# Reading the interface between a minibinder and a FabA/FabZ dehydratase

How does a small protein cover a greasy patch while satisfying the polar groups around it? Nonpolar side chains gain from burial, but hydroxyls, amides and exposed backbone need new hydrogen-bond partners when they lose water. This site on the beta-hydroxyacyl-(acyl-carrier-protein) dehydratase, FabA/FabZ, from Desulfuromonas presents both kinds of surface.

The target sequence: MTSPVRNEILHSSCTDLRIEQDTAEQSFVLSEAFIGFSGHFPGYPIVPGVIQVLMAQIVAEQAGLVSQSPQAMQRAKFHRQLRPQERIVVRCTAKTVRGKSVIDAALLVDDELASTFWLTLA

The starting 64-residue minibinder: MSKELFEEYASLLEQMFGAPIRAARNGGRFTKAEFRREYEKMGGDPADADAMYDAVLERVKAAQ

All structures and binding effects here are computed; none are measured. Each variant is made from the current lead, the best design so far, and compared with it. Edits always refer to the binder.

## The binder's helices and the target's polar rim

Real talk, is Lys41Ser bad news for binding? No, it is predicted to be about neutral. Lys41, in the binder's second helix, only grazes target Phe78, so there may be little to lose, although serine's placement is uncertain. The starting design remains the current lead.

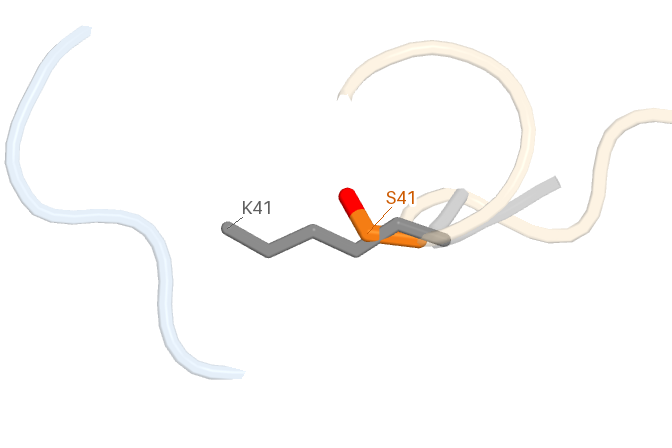
Lys41Ser, with the old side chain gray and the new one orange; target residues, blue in other close-ups, are too distant to draw. Here and below, any dashes link polar atoms that lie close in one sampled model; the text counts only contacts that most of the models share.

Is there any binding benefit from Glu8Asp with Tyr9Asp? None; the pair is a predicted liability. In the binder's first helix, Glu8 rests against target Ser3 and Val5, hydrogen-bonding to Ser3 and the Val5 backbone. Binder Tyr9 bonds to the target's Gly36 backbone and touches Ile51. The variant cannot be placed reliably, but two short aspartates may lack the necessary reach.

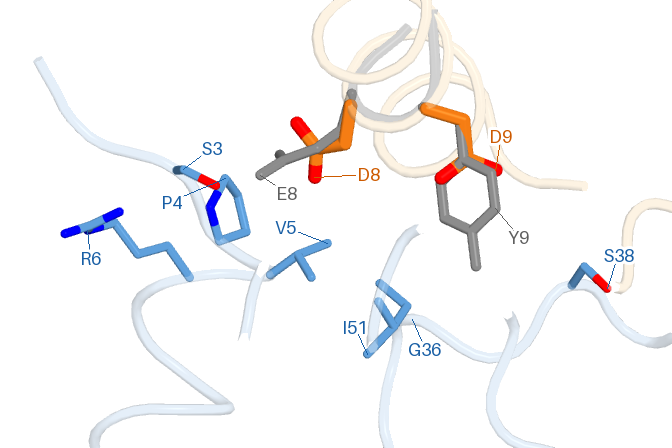
Glu8Asp and Tyr9Asp laid onto the earlier pose, near target Ser3, Val5, Gly36 and Ile51.

Does the variant with Glu8Arg and Leu13Lys bind more tightly than the current lead? No, predicted binding is weaker. One edit reverses the charge beside target Ser3, and the other puts a charge where leucine meets target Val50. No dependable structure emerges, and either edit could be responsible.

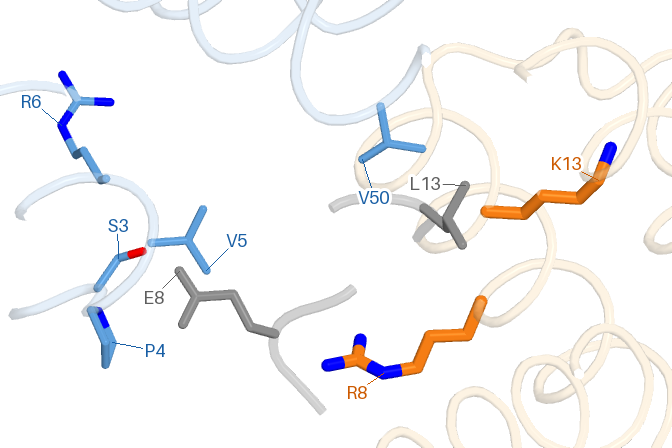
Glu8Arg and Leu13Lys laid onto the earlier pose, near target Ser3, Val5 and Val50.

Does Glu8Gln hurt or help binding? It hurts, in the prediction. Glutamine keeps glutamate's length but loses its charge. Its contacts are unresolved, though a carboxylate plausibly accepts hydrogen bonds from target Ser3 and the Val5 backbone better than an amide does.

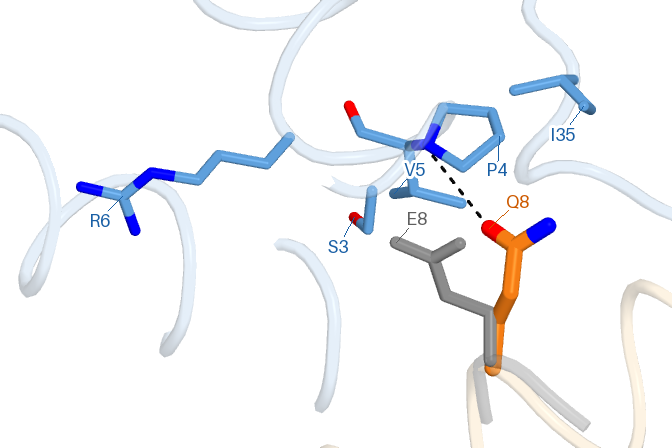
Glu8Gln beside target Ser3, Val5 and Arg6.

Would Glu8Asp with Met42Gln be expected to raise or lower binding? Lower it, most likely. Binder Met42 nestles against target Gly49, Val50 and Phe78, and its backbone bonds to that of Gly49. The new geometry is uncertain, so the cost could come from added polarity there, the shorter acid at position 8, or both.

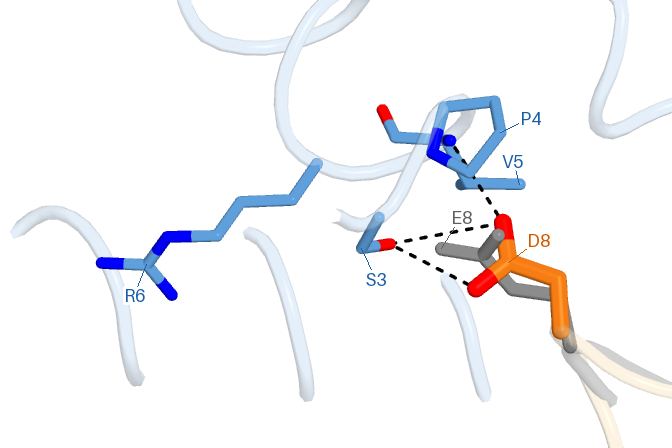
Glu8Asp beside target Ser3, Val5 and Arg6.

Is Glu8Arg alone bad news? Yes, predicted binding suffers. The model settles on no clear arrangement, but arginine's side chain donates hydrogen bonds, probably making it a poor substitute for the acceptor facing target Ser3 and Val5.

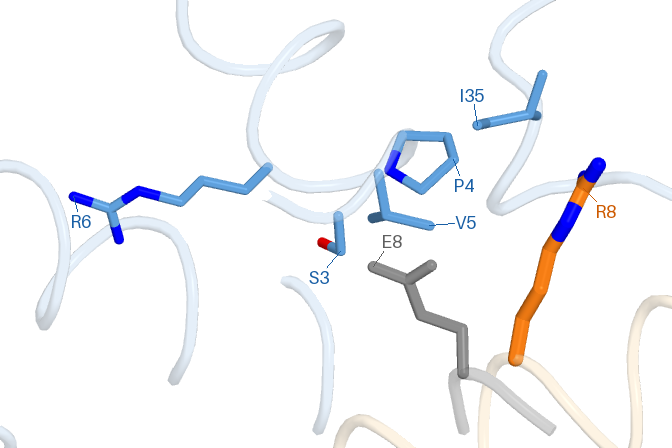
Glu8Arg near target Ser3, Val5, Arg6 and Ile35.

Does any benefit come from Leu13Arg? None; it is a computed liability. Leucine gives target Val50 a nonpolar partner. Where arginine would sit is unclear, but burying its charge against valine is likely to be costly.

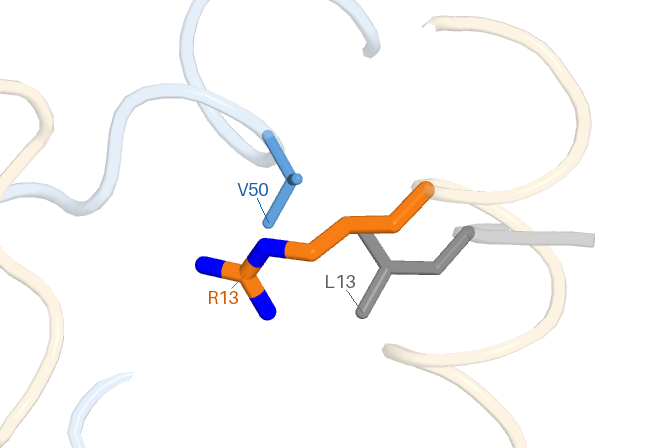
Leu13Arg beside target Val50.

## The binder's loop and the neighboring helix

Does the Asp45Leu variant bind more tightly than the current lead? No, predicted binding is essentially unchanged. In the loop after the second helix, aspartate brushes target His40, while leucine brushes Gly39 and His40. Neither seems engaged enough to matter.

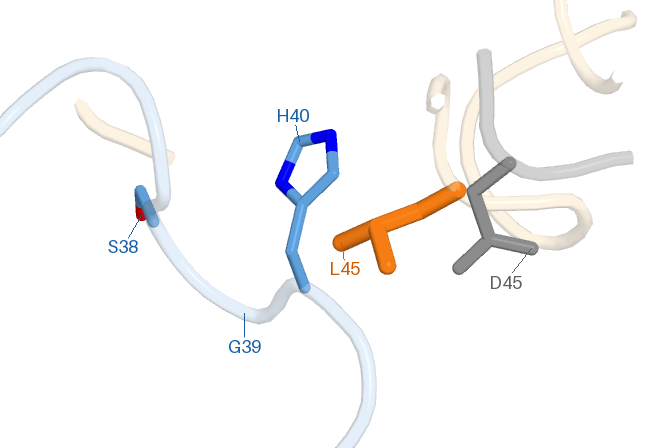
Asp45Leu near target Ser38, Gly39 and His40.

Do Glu8Ser and Tyr9Asn together hurt or help? They hurt predicted binding. Both replacements can form hydrogen bonds, but they may be too short to reach target Ser3 and Gly36, and the ring against target Ile51 is gone. Without a trustworthy pose, this remains inference.

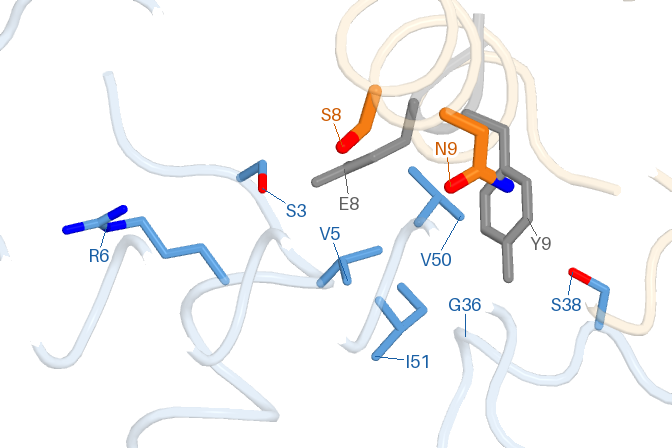
Glu8Ser and Tyr9Asn near target Ser3, Val5, Gly36 and Ile51.

Would Phe6Arg with Ala24Ser be expected to raise or lower binding? Neither; it likely stays about the same. Neither original residue, both in the first helix, touches the target consistently, which may explain the tolerance, though the variant's placement is unsure. The starting design is still the current lead.

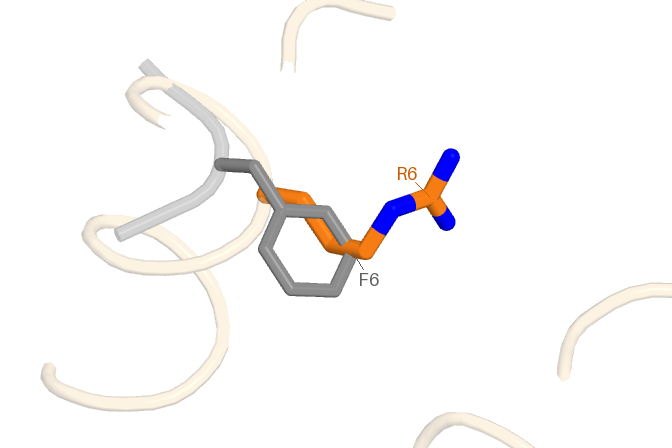
Phe6Arg, with no target residue close enough to draw.

Real talk, is Gly44Leu bad news for binding? No, good news: predicted binding rises greatly. The loop glycine only skims target His40, whereas leucine lies against target Pro48. Binder Tyr9 also gains contact with target Ser38 and Val50, and binder Asp45 settles against His40. Leucine appears to cover available nonpolar surface and help seat its neighbors. This variant becomes the current lead.

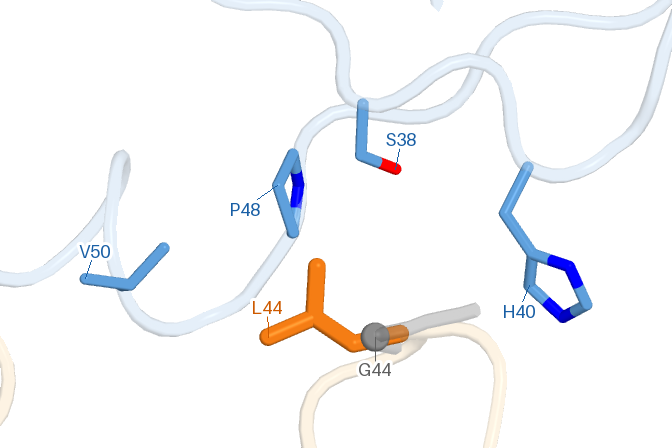
Gly44Leu among target Ser38, His40, Pro48 and Val50.

Is there any binding benefit from Gly43Asp? None; it is a predicted liability. Glycine lightly touches target His40, Ile46 and Pro48. Aspartate makes a backbone hydrogen bond with His40, leans on Ile46 and bonds to target Gln81. Elsewhere, binder Leu44 reaches target Val50, and binder Leu5 replaces Tyr9 against target Ser38. These contacts do not explain the loss; perhaps the loop needs glycine's flexibility.

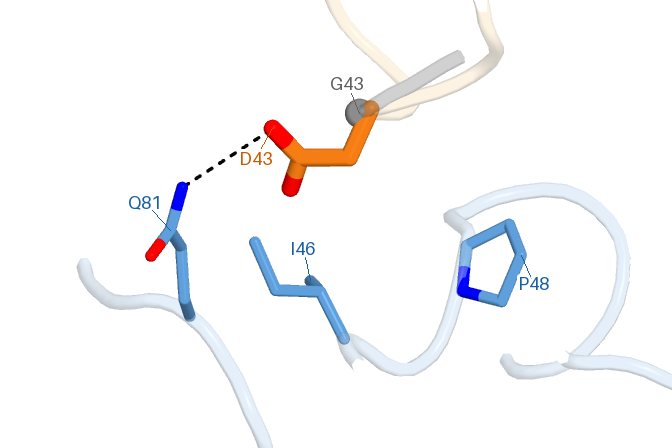
Gly43Asp near target Ile46, Pro48 and Gln81.

## The target's nonpolar helix and its borders

Does the variant with Leu13Phe and Met16Leu bind more tightly than the current lead? Yes, it is predicted to. Phe13 keeps leucine's contact with target Val50. Met16 touches target Val50, Val53 and Met73, with a backbone-to-backbone bond to Met73, whereas Leu16 touches Val53 and Ala72. Binder Gln15 gains a bond to the target's Pro70 backbone, and binder Met42 now meets Met73. The surfaces may fit together better, though neither edit can be credited alone. Both join Gly44Leu in the current lead.

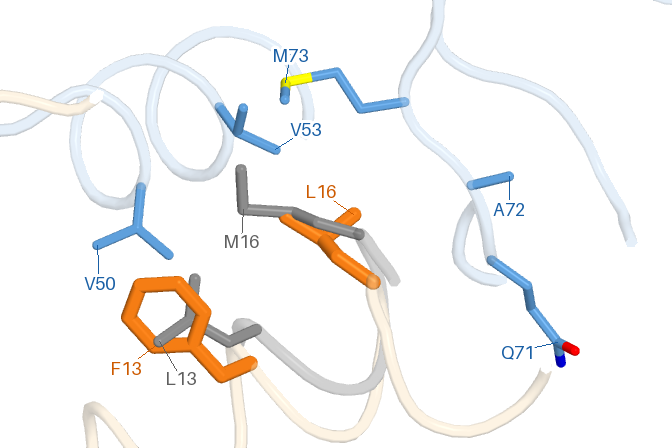
Leu13Phe and Met16Leu near target Val50, Val53, Ala72 and Met73.

Does Glu8Ser by itself hurt or help? It hurts predicted binding badly. Serine hardly reaches target Ser3 and Val5, and glutamate's hydrogen bonds disappear. Alongside Glu8Gln, this suggests that the position needs both length and negative charge.

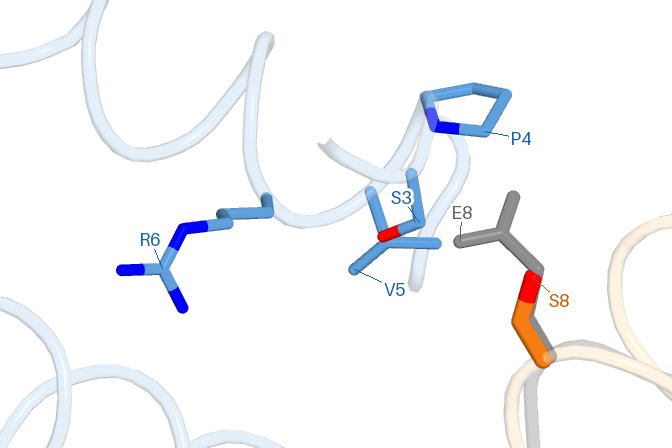
Glu8Ser beside target Ser3, Val5 and Arg6.

Would Leu12Trp be expected to raise or lower binding? Lower it, most likely by a wide margin. Leucine fits against target Val50 and Leu54. Tryptophan is also hydrophobic but may be too bulky for that space, although no reliable pose confirms this.

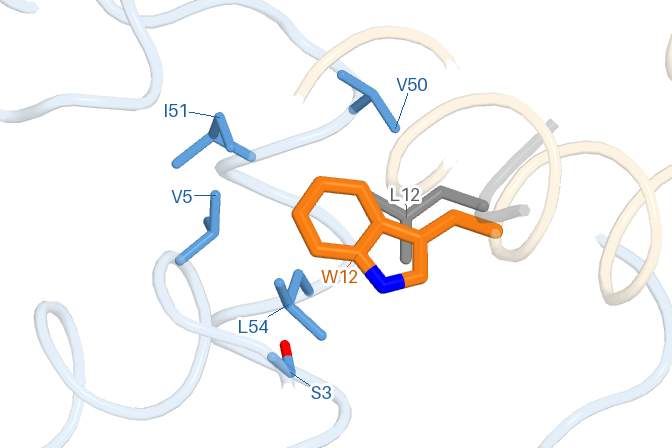
Leu12Trp near target Val50, Ile51 and Leu54.

Is Lys41Trp with Asp45Ser bad news? Yes, predicted binding suffers severely. Tryptophan makes fuller contact with target Phe78 than lysine does, and serine trades aspartate's packing against target His40 for a backbone hydrogen bond. However, binder Leu44 leaves target Pro48. That loss may outweigh the gains, but it cannot be assigned to either edit.

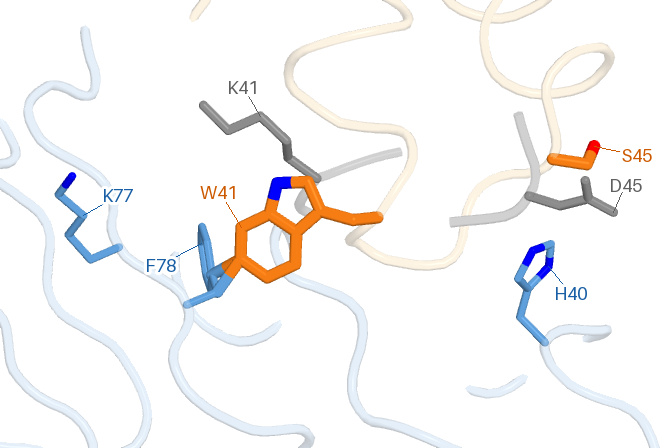
Lys41Trp and Asp45Ser near target His40, Lys77 and Phe78.

Is there any benefit from Met1Ser with Tyr9Gln? None; they are a large predicted liability. Serine loses methionine's contact with target Ser38. Glutamine bonds to Ser38 and still touches target Val50, but gives up Ile51 and the Gly36 backbone bond. Binder Leu5 also leaves Gly36, while binder Leu44 replaces Asp45 against target His40. Thinner coverage of this border probably contributes.

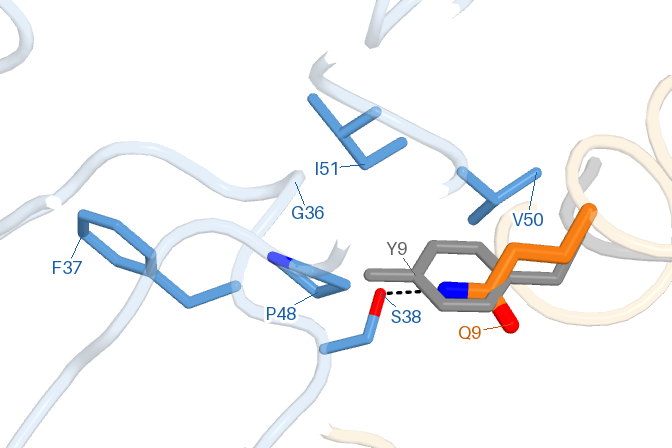
Tyr9Gln among target Gly36, Ser38, Val50 and Ile51.

Does the variant with Leu5Tyr and Leu12Arg bind more tightly? No, modelled binding is far weaker. Position 5 shifts from target Gly36 to Ile35. Arginine bonds to target Ser3 and keeps Leu54 but loses Val50. Although the binder's loop gains contacts with target His40, its Met1 leaves target Ser38, and its Glu8 and Gln15 lose their bonds to the target backbone. A charge in the nonpolar center is a plausible culprit, but is not tested separately.

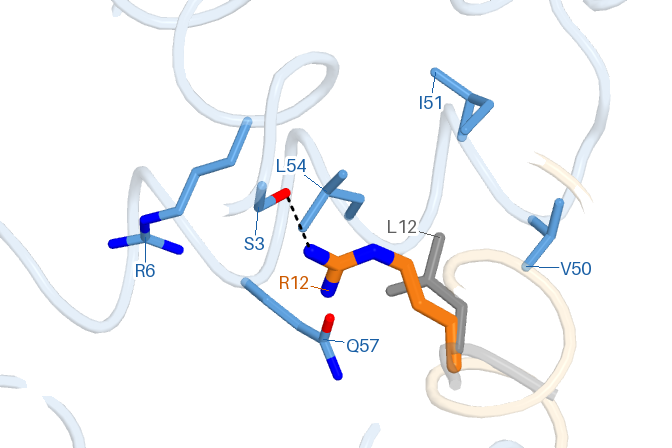
Leu12Arg near target Ser3, Val50 and Leu54.

Does Leu44Ala hurt or help binding? It hurts greatly, in the prediction. Alanine loses target Pro48 and only grazes His40, much as glycine does in the starting design. Leucine's advantage therefore seems to come from its nonpolar reach, since merely replacing glycine is not enough.

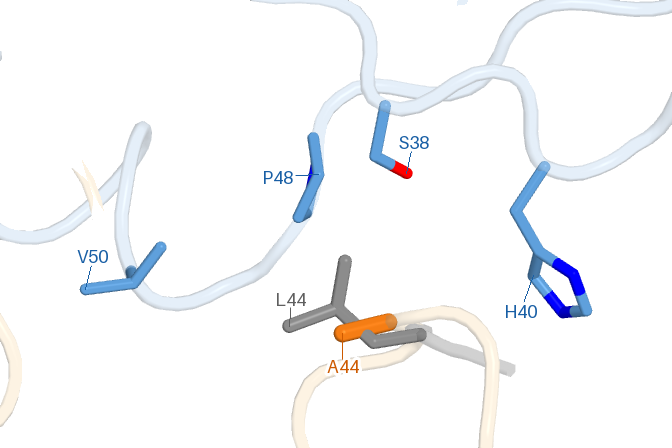
Leu44Ala among target Ser38, His40, Pro48 and Val50.

## The whole interface

The best design carries Leu13Phe, Met16Leu and Gly44Leu, and is predicted to bind far better than the start, with a confidently modelled interface.

Its sequence: MSKELFEEYASLFEQLFGAPIRAARNGGRFTKAEFRREYEKMGLDPADADAMYDAVLERVKAAQ

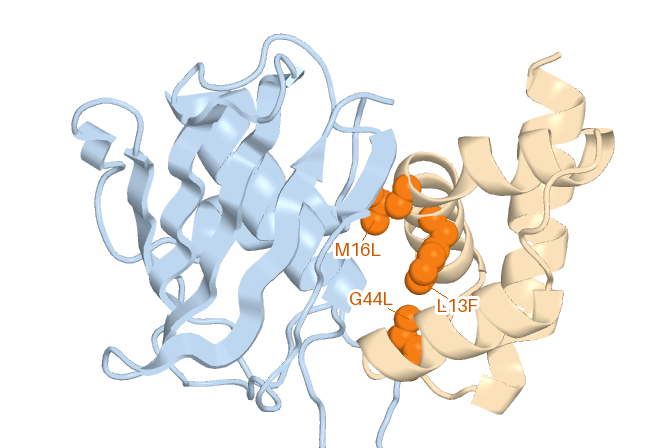
The final complex, with the target pale blue, the binder pale orange and side chains that differ from the start as orange spheres.

The predictions favor a closely fitted nonpolar center. Binder Leu12, Phe13, Leu16 and Met42 cover the surface around target Val50, Val53 and Leu54, with Phe13 and Leu16 supported only as a pair. In the binder's loop, position 44 does best with a hydrophobic side chain long enough to reach target Pro48.

Around that center, they favor binder Glu8, a long acid, at target Ser3 and Val5. They also support keeping binder Tyr9, which combines a ring with a hydrogen bond, though it is never edited alone. Binder Gln15 bonds to target Gln57 and Pro70 but is untested.

They argue against shortening, neutralizing or reversing the charge of binder Glu8, placing positive charge at position 13 and probably 12, putting tryptophan at 12 or aspartate at 43, and shrinking Leu44. Added contacts alone are no assurance of better predicted binding, especially when existing ones are displaced.